# Tuning a minibinder against 3-hydroxyacyl-CoA dehydrogenase

The target is a Pseudomonadota 3-hydroxyacyl-CoA dehydrogenase, or possibly one domain of it: MAIFRCRTDGSELTALLRTGRWPEDMGDVLRHCVGIALDVPNGYLYWTQKGPPDGGLGRIFRMRLDMPPGATAETRTDVALLLDKLPEPIDLEIDHARQQLYWTDRGDPAVGGNSLNRADITPAGLTQQQVLATGLKEGIGLTLDLQQRRAFVSDLSGAIRAVPMDGGTFTTVHQCSGLTTGLIFLPGSG

The starting binder has 65 residues: QSLPNGKILAYNVNVRFEPDGFAFFPFDPDFSDDEDEEKLTEEELVEKTIKKIQKILEKIKELLK

Co-folded model of the target and the binder:
């Protein structure tokens, strides 16, 4: 029920956003912050609040990376609601060069869940929202290979699947032994 | 997990790193993975998460060398 920042050595721990308090608010799933993505060149942070699994109340927000002068994690007024009534958005990533936001959604497939999604980032918000692929088994983690233009998604079965960033069919590229909630693609010589 | 043009690192913490040495992470403890976490204070849970993030960062550094 918060988003934190710290230095990599653990120092300078700072709350950037607080939507609730542990443990009092832990049962209010509308307060849960789940995925984040950074747009460092433009100074924004994007995140999801997934909502209840059956509620269709998932939301995507953005705010400044920096705390506004005089604001606190509870009082900042630069929080923008970008999308609402989503099935259950989980993780996000950004294609900085094309200014596109990608996100996974593990909600009801009948209303657009179990999917990889994309939208264009503009100063006013998100446009051109589309579903790029479906058929995930509750997709969670997301990372992008910007060179080969593939998205990688993990799901509750432990599979890591790939799909073209412009859409297509998922292909399983690895099977982990357990649940995986986070992915990072590290480009290199291989 | 090695691929023709890179590697995928899989882990159980949601974190993003900024080039200037900051880590950003959501705080939303999930009881389904560790029942003992419901007994901890927020400060203890955050510290536990930071330690996981530091292990991930060390692994990334290892893979990039």

The site is mostly β-strand. The binder pairs one strand with target Thr181 to Leu186 and another with the target strand around Cys6. Between them, binder Arg16 meets target Asp91 and Glu93, while a loop and helix cover target Trp22.

All structures and outcomes here are model predictions, so experiments might show something different. Each round makes substitutions in the baseline, the best binder so far. Residues belong to the binder unless marked as the target's.

## Round 1: Asn5Asp/Gly21Ile

Is the binder improved by Asn5Asp/Gly21Ile? It appears not; predicted binding hardly changes, and the baseline stays. Asp5 forms a salt bridge with target Arg150 but sits near the like-charged target Asp145. Ile21 gains contact with target Arg5 and Leu38 while losing a backbone hydrogen bond to target Thr8. These gains and losses may cancel.

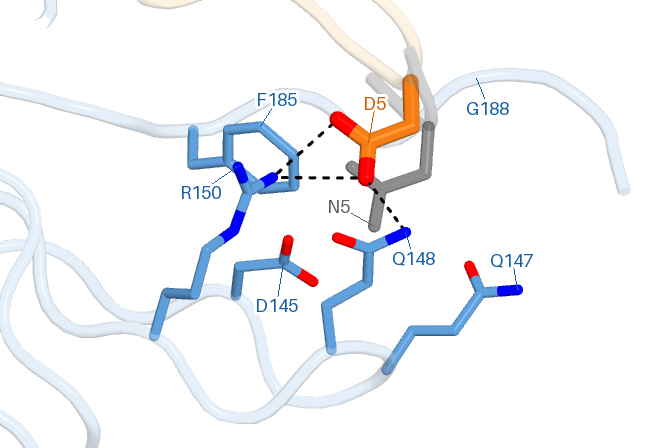
Asn5Asp beside target Asp145 and Arg150, with the old side chain gray, the new one orange and target residues blue. Dashes in these pictures mark polar contacts in a single prediction; the text goes by what most predictions agree on, which may be fewer bonds.

## Round 2: Ile8Arg/Glu42Lys

What does Ile8Arg/Glu42Lys do to target engagement? The prediction is weaker engagement, so neither is kept. Arg8 brings a charge against hydrophobic target Phe152 and Ile160 and loses target Leu183. Lys42 replaces a salt bridge to target Arg18 with a meeting of positive charges. Either mismatch could be responsible.

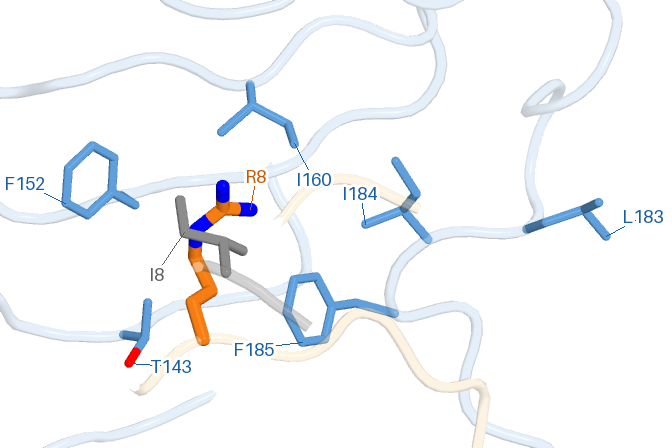
Ile8Arg among target Phe152, Ile160 and Leu183.

## Round 3: Tyr11Phe/Phe17Met/Gly21Phe

Is Tyr11Phe/Phe17Met/Gly21Phe harmful or helpful? Very harmful, the model predicts, and the baseline stands. Beforehand, Tyr11 lies along target Gly182 to Ile184, while Phe17 and Gly21 meet target Thr8. The variant cannot be placed reliably on the target, so its contacts offer no explanation.

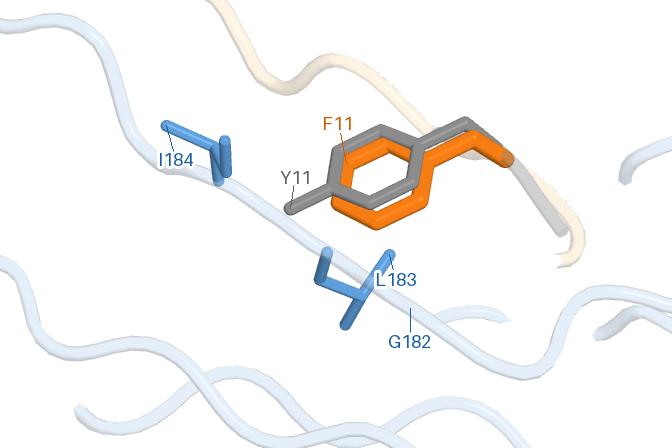
Tyr11Phe alongside target Gly182, Leu183 and Ile184.

## Round 4: Ala23Ile/Pro26Phe

What binding should we expect from Ala23Ile/Pro26Phe? Likely comparable to the baseline, which remains. Ile23 adds side-chain contact with target Cys6, and Phe26 extends to target Ile3 and Gly35. Hydrogen bonds to the target backbone disappear elsewhere, perhaps offsetting the extra packing.

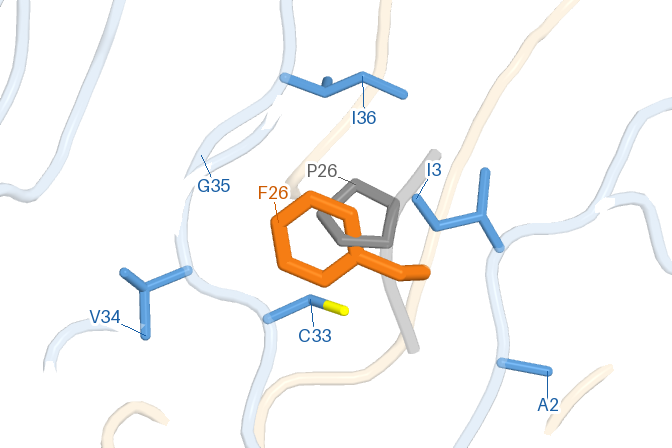
Pro26Phe near target Ile3 and Cys33 to Ile36.

## Round 5: Ile8Leu/Leu9Phe/Phe27Leu

How does Ile8Leu/Leu9Phe/Phe27Leu compare with the baseline in affinity? It is predicted to outperform it, and takes its place. Leu8 keeps target Phe152 and exchanges target Ile160 and Leu183 for Phe185. Phe9 adds packing against target Ile184, whereas Leu27 retains only target Trp22. The strand changes may outweigh the loop's losses, but this round cannot separate them.

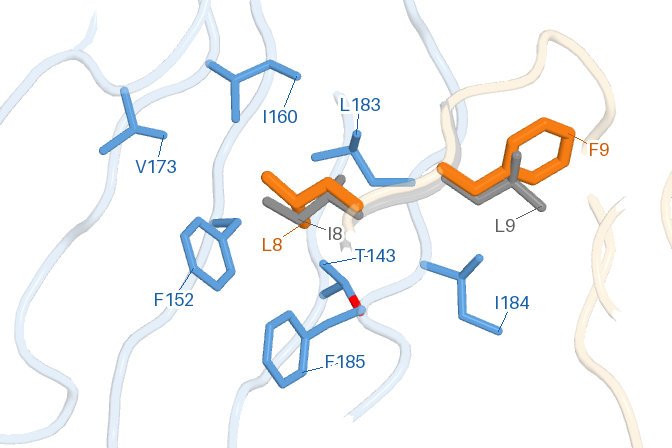
Ile8Leu/Leu9Phe with target Phe152, Ile184 and Phe185.

## Round 6: Phe9Leu/Leu27Phe

Is the binder improved by Phe9Leu/Leu27Phe? It appears so; computed binding strengthens, and both reversions are kept. Leu9 still rests against target Ile184, and Phe27 reaches target Met26 as well as Trp22. The baseline now differs from the start only by Ile8Leu, which isolates that small change of shape as beneficial in the starting sequence.

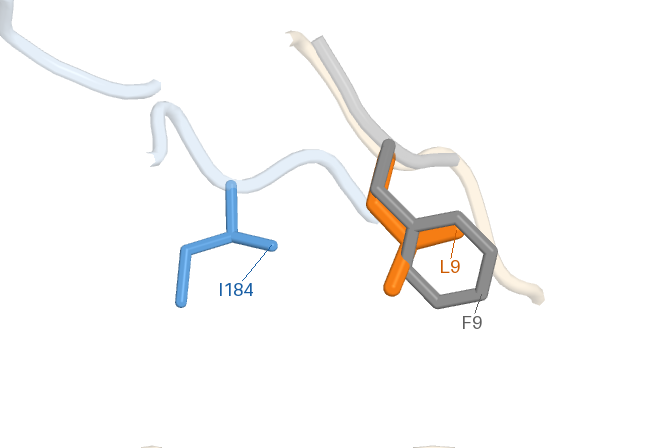
Phe9Leu against target Ile184.

## Round 7: Asn5Asp/Ala23Val/Glu38Tyr

What follows from Asn5Asp/Ala23Val/Glu38Tyr? Stronger engagement is predicted, and all three carry forward. Where Ala23 touches only target Leu38, the branched Val23 also reaches target Arg5, Leu16 and Ile36. Tyr38 keeps contact with target Met26, offering it a ring instead of an acid. Asp5 again bridges to target Arg150 near Asp145. Since Asp5 also appears in the neutral first round, the other two are plausible, though unproven, sources of the gain.

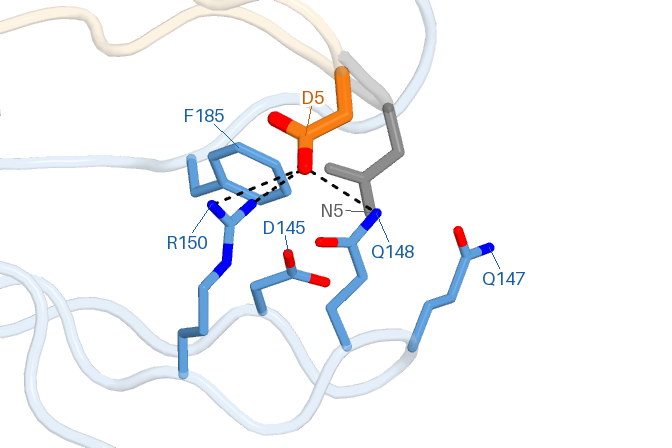
Asn5Asp near target Asp145, Gln148 and Arg150.

## Round 8: Leu8Ile/Arg16Lys/Phe25Asn

Is Leu8Ile/Arg16Lys/Phe25Asn harmful or helpful? Neither, by prediction, so the baseline holds. Lys16 preserves the salt bridges to target Asp91 and Glu93, suggesting that positive charge is the main need there. Ile8 loses target Leu183 and Phe185, while Asn25 trades packing for hydrogen bonds to the backbone of target Cys33 and Val34, which may compensate.

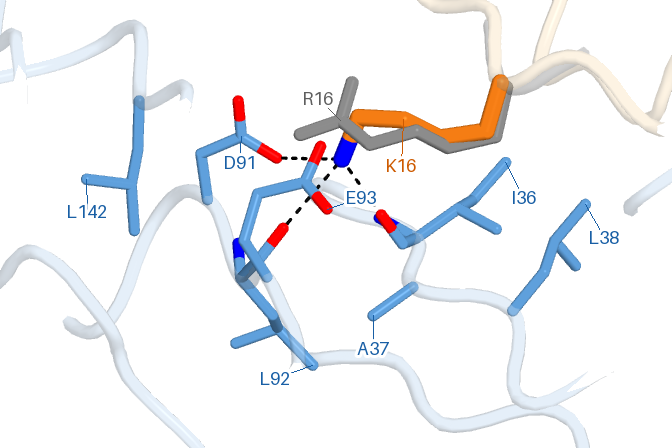
Arg16Lys with target Ile36, Asp91 and Glu93.

## Round 9: Asp20Asn/Phe24Ile/Glu37Ile

What is the expected outcome of Asp20Asn/Phe24Ile/Glu37Ile? Binding is likely impaired, and the set is dropped. Asn20 keeps its backbone bonds to target Thr8, and Ile37 gains packing against target Trp22 and Met26. Ile24, however, no longer reaches target Leu13, making the missing ring a reasonable suspect.

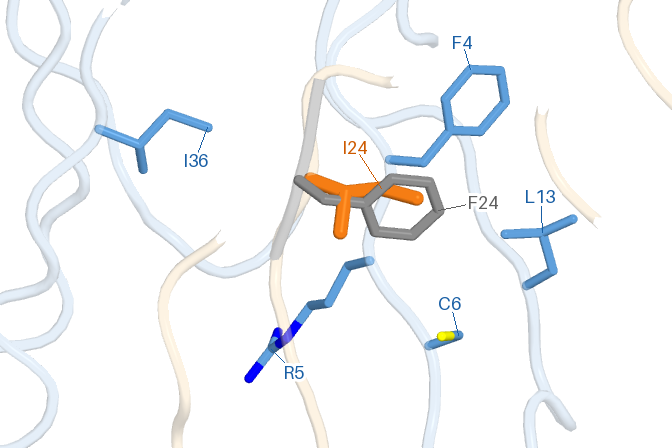
Phe24Ile near target Phe4 and Leu13.

## Round 10: Phe17Arg/Tyr38Trp/Leu40Phe

How does Phe17Arg/Tyr38Trp/Leu40Phe measure up? Its modelled affinity falls short of the baseline, which stays. Local contacts explain little: position 17 remains marginal, Trp38 still meets target Met26, and Phe40 keeps its backbone bond to target Trp22. The losses lie elsewhere, at target Thr180, Thr181 and Leu183.

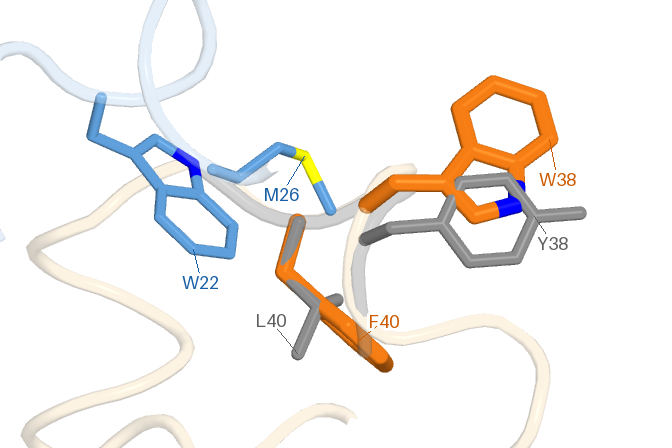
Tyr38Trp/Leu40Phe beside target Trp22 and Met26.

## Round 11: Gln1Met/Phe24Ala/Leu57Gln

Does Gln1Met/Phe24Ala/Leu57Gln improve the binder? It appears not; predicted binding worsens, and nothing is kept. Met1 still touches target His174, and Gln57 adds a hydrogen bond to target Thr8. Ala24 loses both its backbone pairing with target Phe4 and its packing against target Phe4 and Leu13, again suggesting that the ring matters.

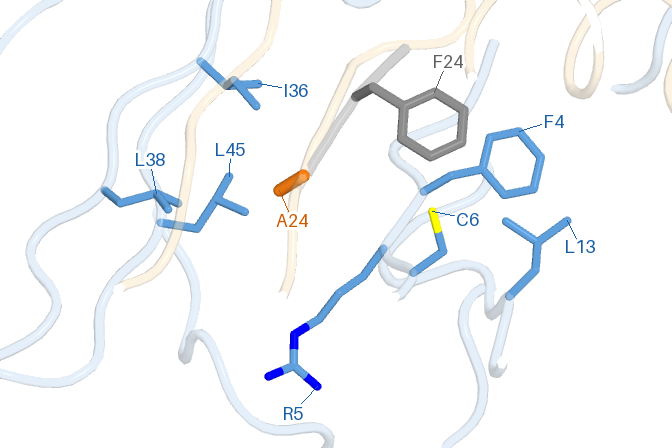
Phe24Ala with target Phe4, Cys6 and Leu13.

## Round 12: Gln1Glu/Phe17Leu/Phe25Gly

What does Gln1Glu/Phe17Leu/Phe25Gly mean for engagement? It is predicted to be much weaker, so the baseline remains. Glu1 only grazes target His174, and position 17 stays peripheral. Gly25 gives up packing against target Met1, Ala2, Ile3 and Cys33. Unlike the earlier asparagine, glycine supplies no replacement hydrogen bonds, and it may loosen the loop.

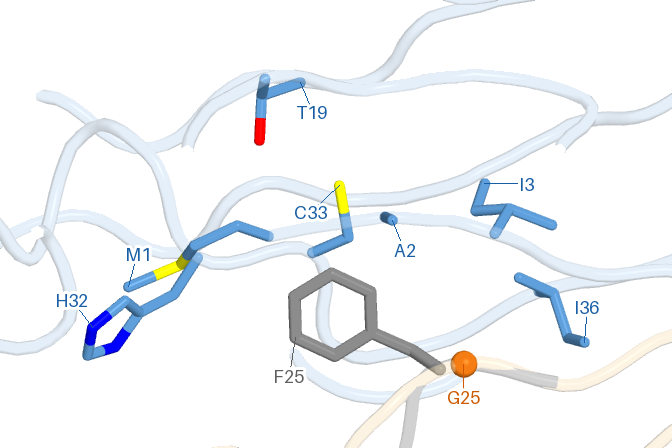
Phe25Gly near target Met1, Ala2, Ile3 and Cys33.

## Round 13: Leu8Tyr/Ala10Tyr/Asn14Trp

Does Leu8Tyr/Ala10Tyr/Asn14Trp hurt or help? Neither, according to the model, and it is set aside. Tyr8 hydrogen-bonds to target His174 but leaves target Phe152 and Leu183. Tyr10 adds target Cys176, and Trp14 swaps hydrogen bonds to the target backbone for packing that reaches target Ile90 and Thr181. The larger rings seem to trade contacts without net gain.

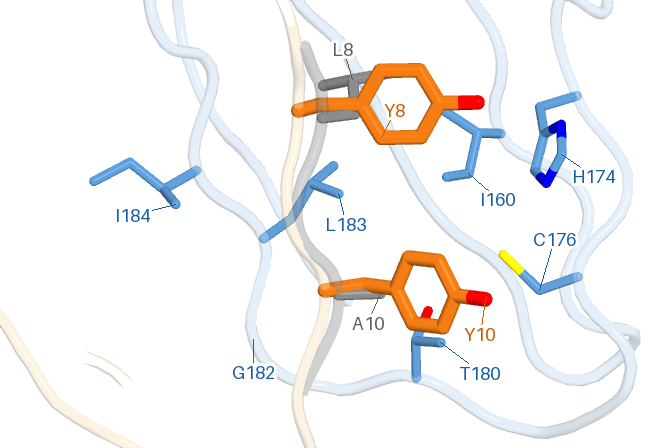
Leu8Tyr/Ala10Tyr with target Ile160, His174, Cys176 and Thr180.

## Round 14: Pro4Gly/Leu8Ala/Phe27Ile

What should we expect of Pro4Gly/Leu8Ala/Phe27Ile? Likely impaired binding, leaving the baseline in place. Ala8 is too short to maintain leucine's packing among target Phe152, Ile160, Leu183 and Phe185, and Ile27 loses target Met26. Either loss could matter. Position 4 has no stable contact before or after, though neighboring Asp5 loses its salt bridge.

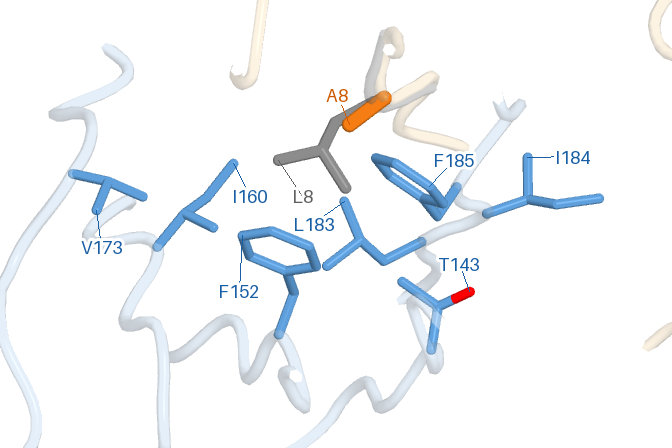
Leu8Ala among target Phe152, Ile160, Leu183 and Phe185.

## Round 15: Gln1Ser/Glu37Ile

How does Gln1Ser/Glu37Ile compare in affinity? It is computed to outperform the baseline, and both are adopted. Ser1 adds a hydrogen bond to target His174. Ile37 settles against target Trp22 and Met26, a nonpolar surface that glutamate scarcely reaches. Both changes look favorable, although Ile37 does not rescue the combination in round 9.

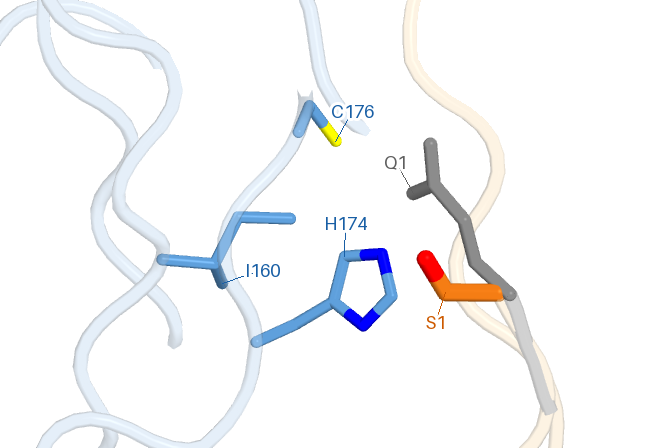
Gln1Ser beside target His174.

## Round 16: Pro26Gly/Glu42Ile/Lys65Gly

Is the binder improved by Pro26Gly/Glu42Ile/Lys65Gly? It appears not; predicted binding worsens sharply, and the set is discarded. Ile42 loses the salt bridge to target Arg18 and contacts with target Met1 and Phe4, echoing the charge problem in round 2. Gly26 exchanges packing against target Phe4 for a backbone bond to target Ala2, and probably adds flexibility. Position 65 makes no lasting contact either way.

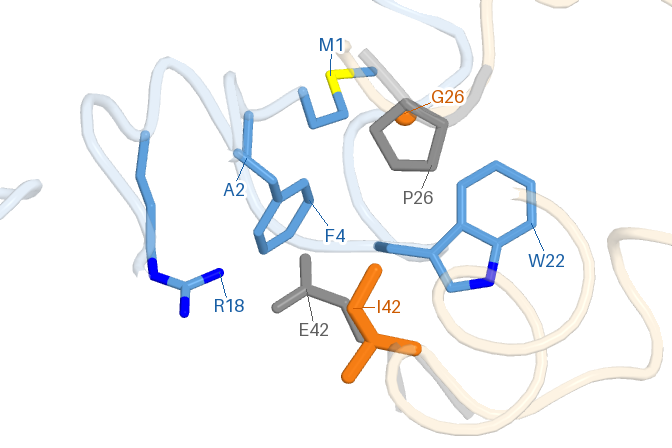
Pro26Gly/Glu42Ile with target Phe4, Arg18 and Trp22.

## Round 17: Asp20Met/Phe22Val/Pro29Ala

What is the consequence of Asp20Met/Phe22Val/Pro29Ala? Far weaker engagement is expected, so none is retained. Met20 forfeits a salt bridge to target Arg7 and backbone bonds to target Thr8. Val22 still pairs with target Cys6 but loses target Thr8, and Ala29 largely leaves target His32 and Val34. The damage may be cumulative.

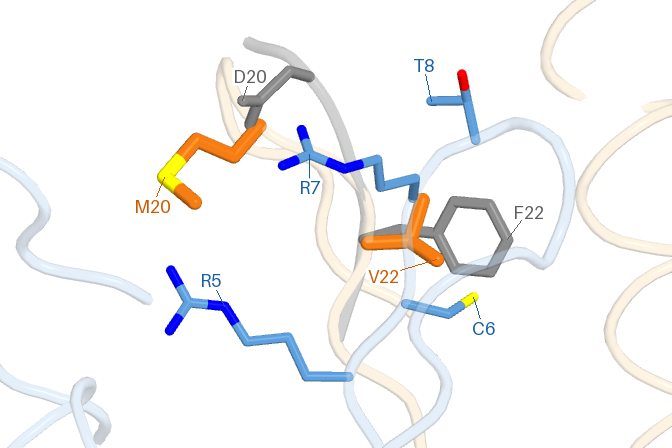
Asp20Met/Phe22Val along target Cys6, Arg7 and Thr8.

## Round 18: Asn14Trp/Phe22Gln/Phe27His

Is Asn14Trp/Phe22Gln/Phe27His harmful or helpful? Very harmful, by prediction, and the baseline stands. Gln22 turns to target Arg5, abandoning backbone pairing with target Cys6 and packing against target Cys6 and Thr8. His27 keeps target Trp22 but shifts from target Met26 and His32 toward the target's N-terminus. Trp14 packs much as in the neutral round 13, so suspicion falls more on positions 22 and 27.

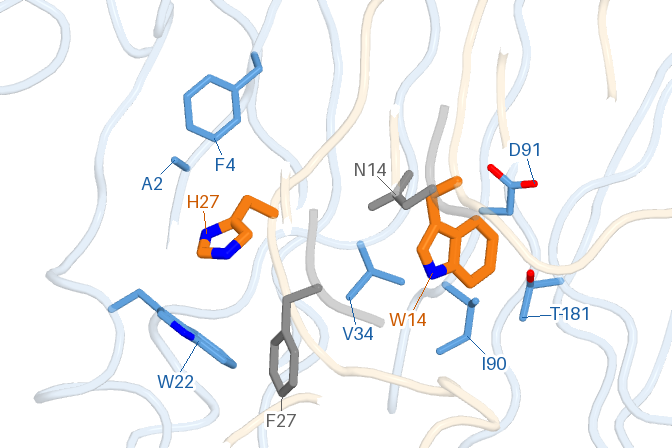
Asn14Trp/Phe27His with target Trp22, Val34, Ile90 and Thr181.

## The resulting design

The best design comes from round 15: SSLPDGKLLAYNVNVRFEPDGFVFFPFDPDFSDDEDIYKLTEEELVEKTIKKIQKILEKIKELLK

It carries Gln1Ser/Asn5Asp/Ile8Leu/Ala23Val/Glu37Ile/Glu38Tyr and is predicted to bind far better than the start, with a confidently modelled interface.

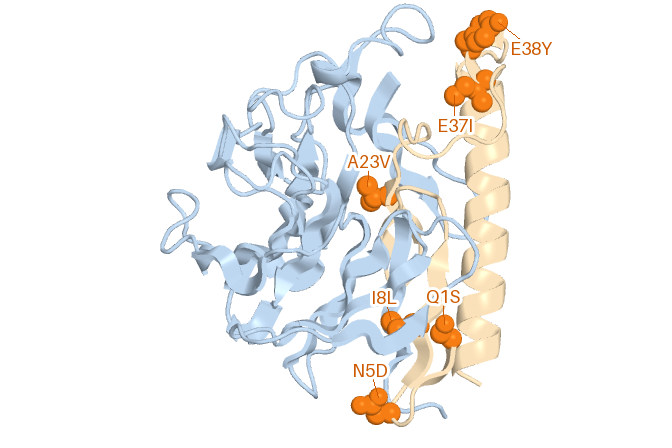
The final complex, with the target pale blue, the binder pale orange and side chains that differ from the start as orange spheres.

## What this target wants

The predictions favor backbone pairing along both target strands, supported by well-fitted hydrophobic side chains. Leucine at position 8, against target Phe152 and Phe185, has the most direct support; the other preferences are inferred from grouped substitutions. On the other paired strand, the favored pattern is phenylalanine at 22 and 24 with valine between them. Phe27, Ile37 and Tyr38 suit the surface formed by target Trp22 and Met26, and position 25 seems to need a side chain that either packs or hydrogen-bonds.

Around this packing, the predictions favor complementary polar groups: a positive residue at 16 for target Asp91 and Glu93, acids at 20 and 42 for target Arg7 and Arg18, and serine at 1 for target His174. They argue against arginine or alanine at 8, removing the rings at 22 and 24, glycine at 25 or 26, and losing the acid at 42.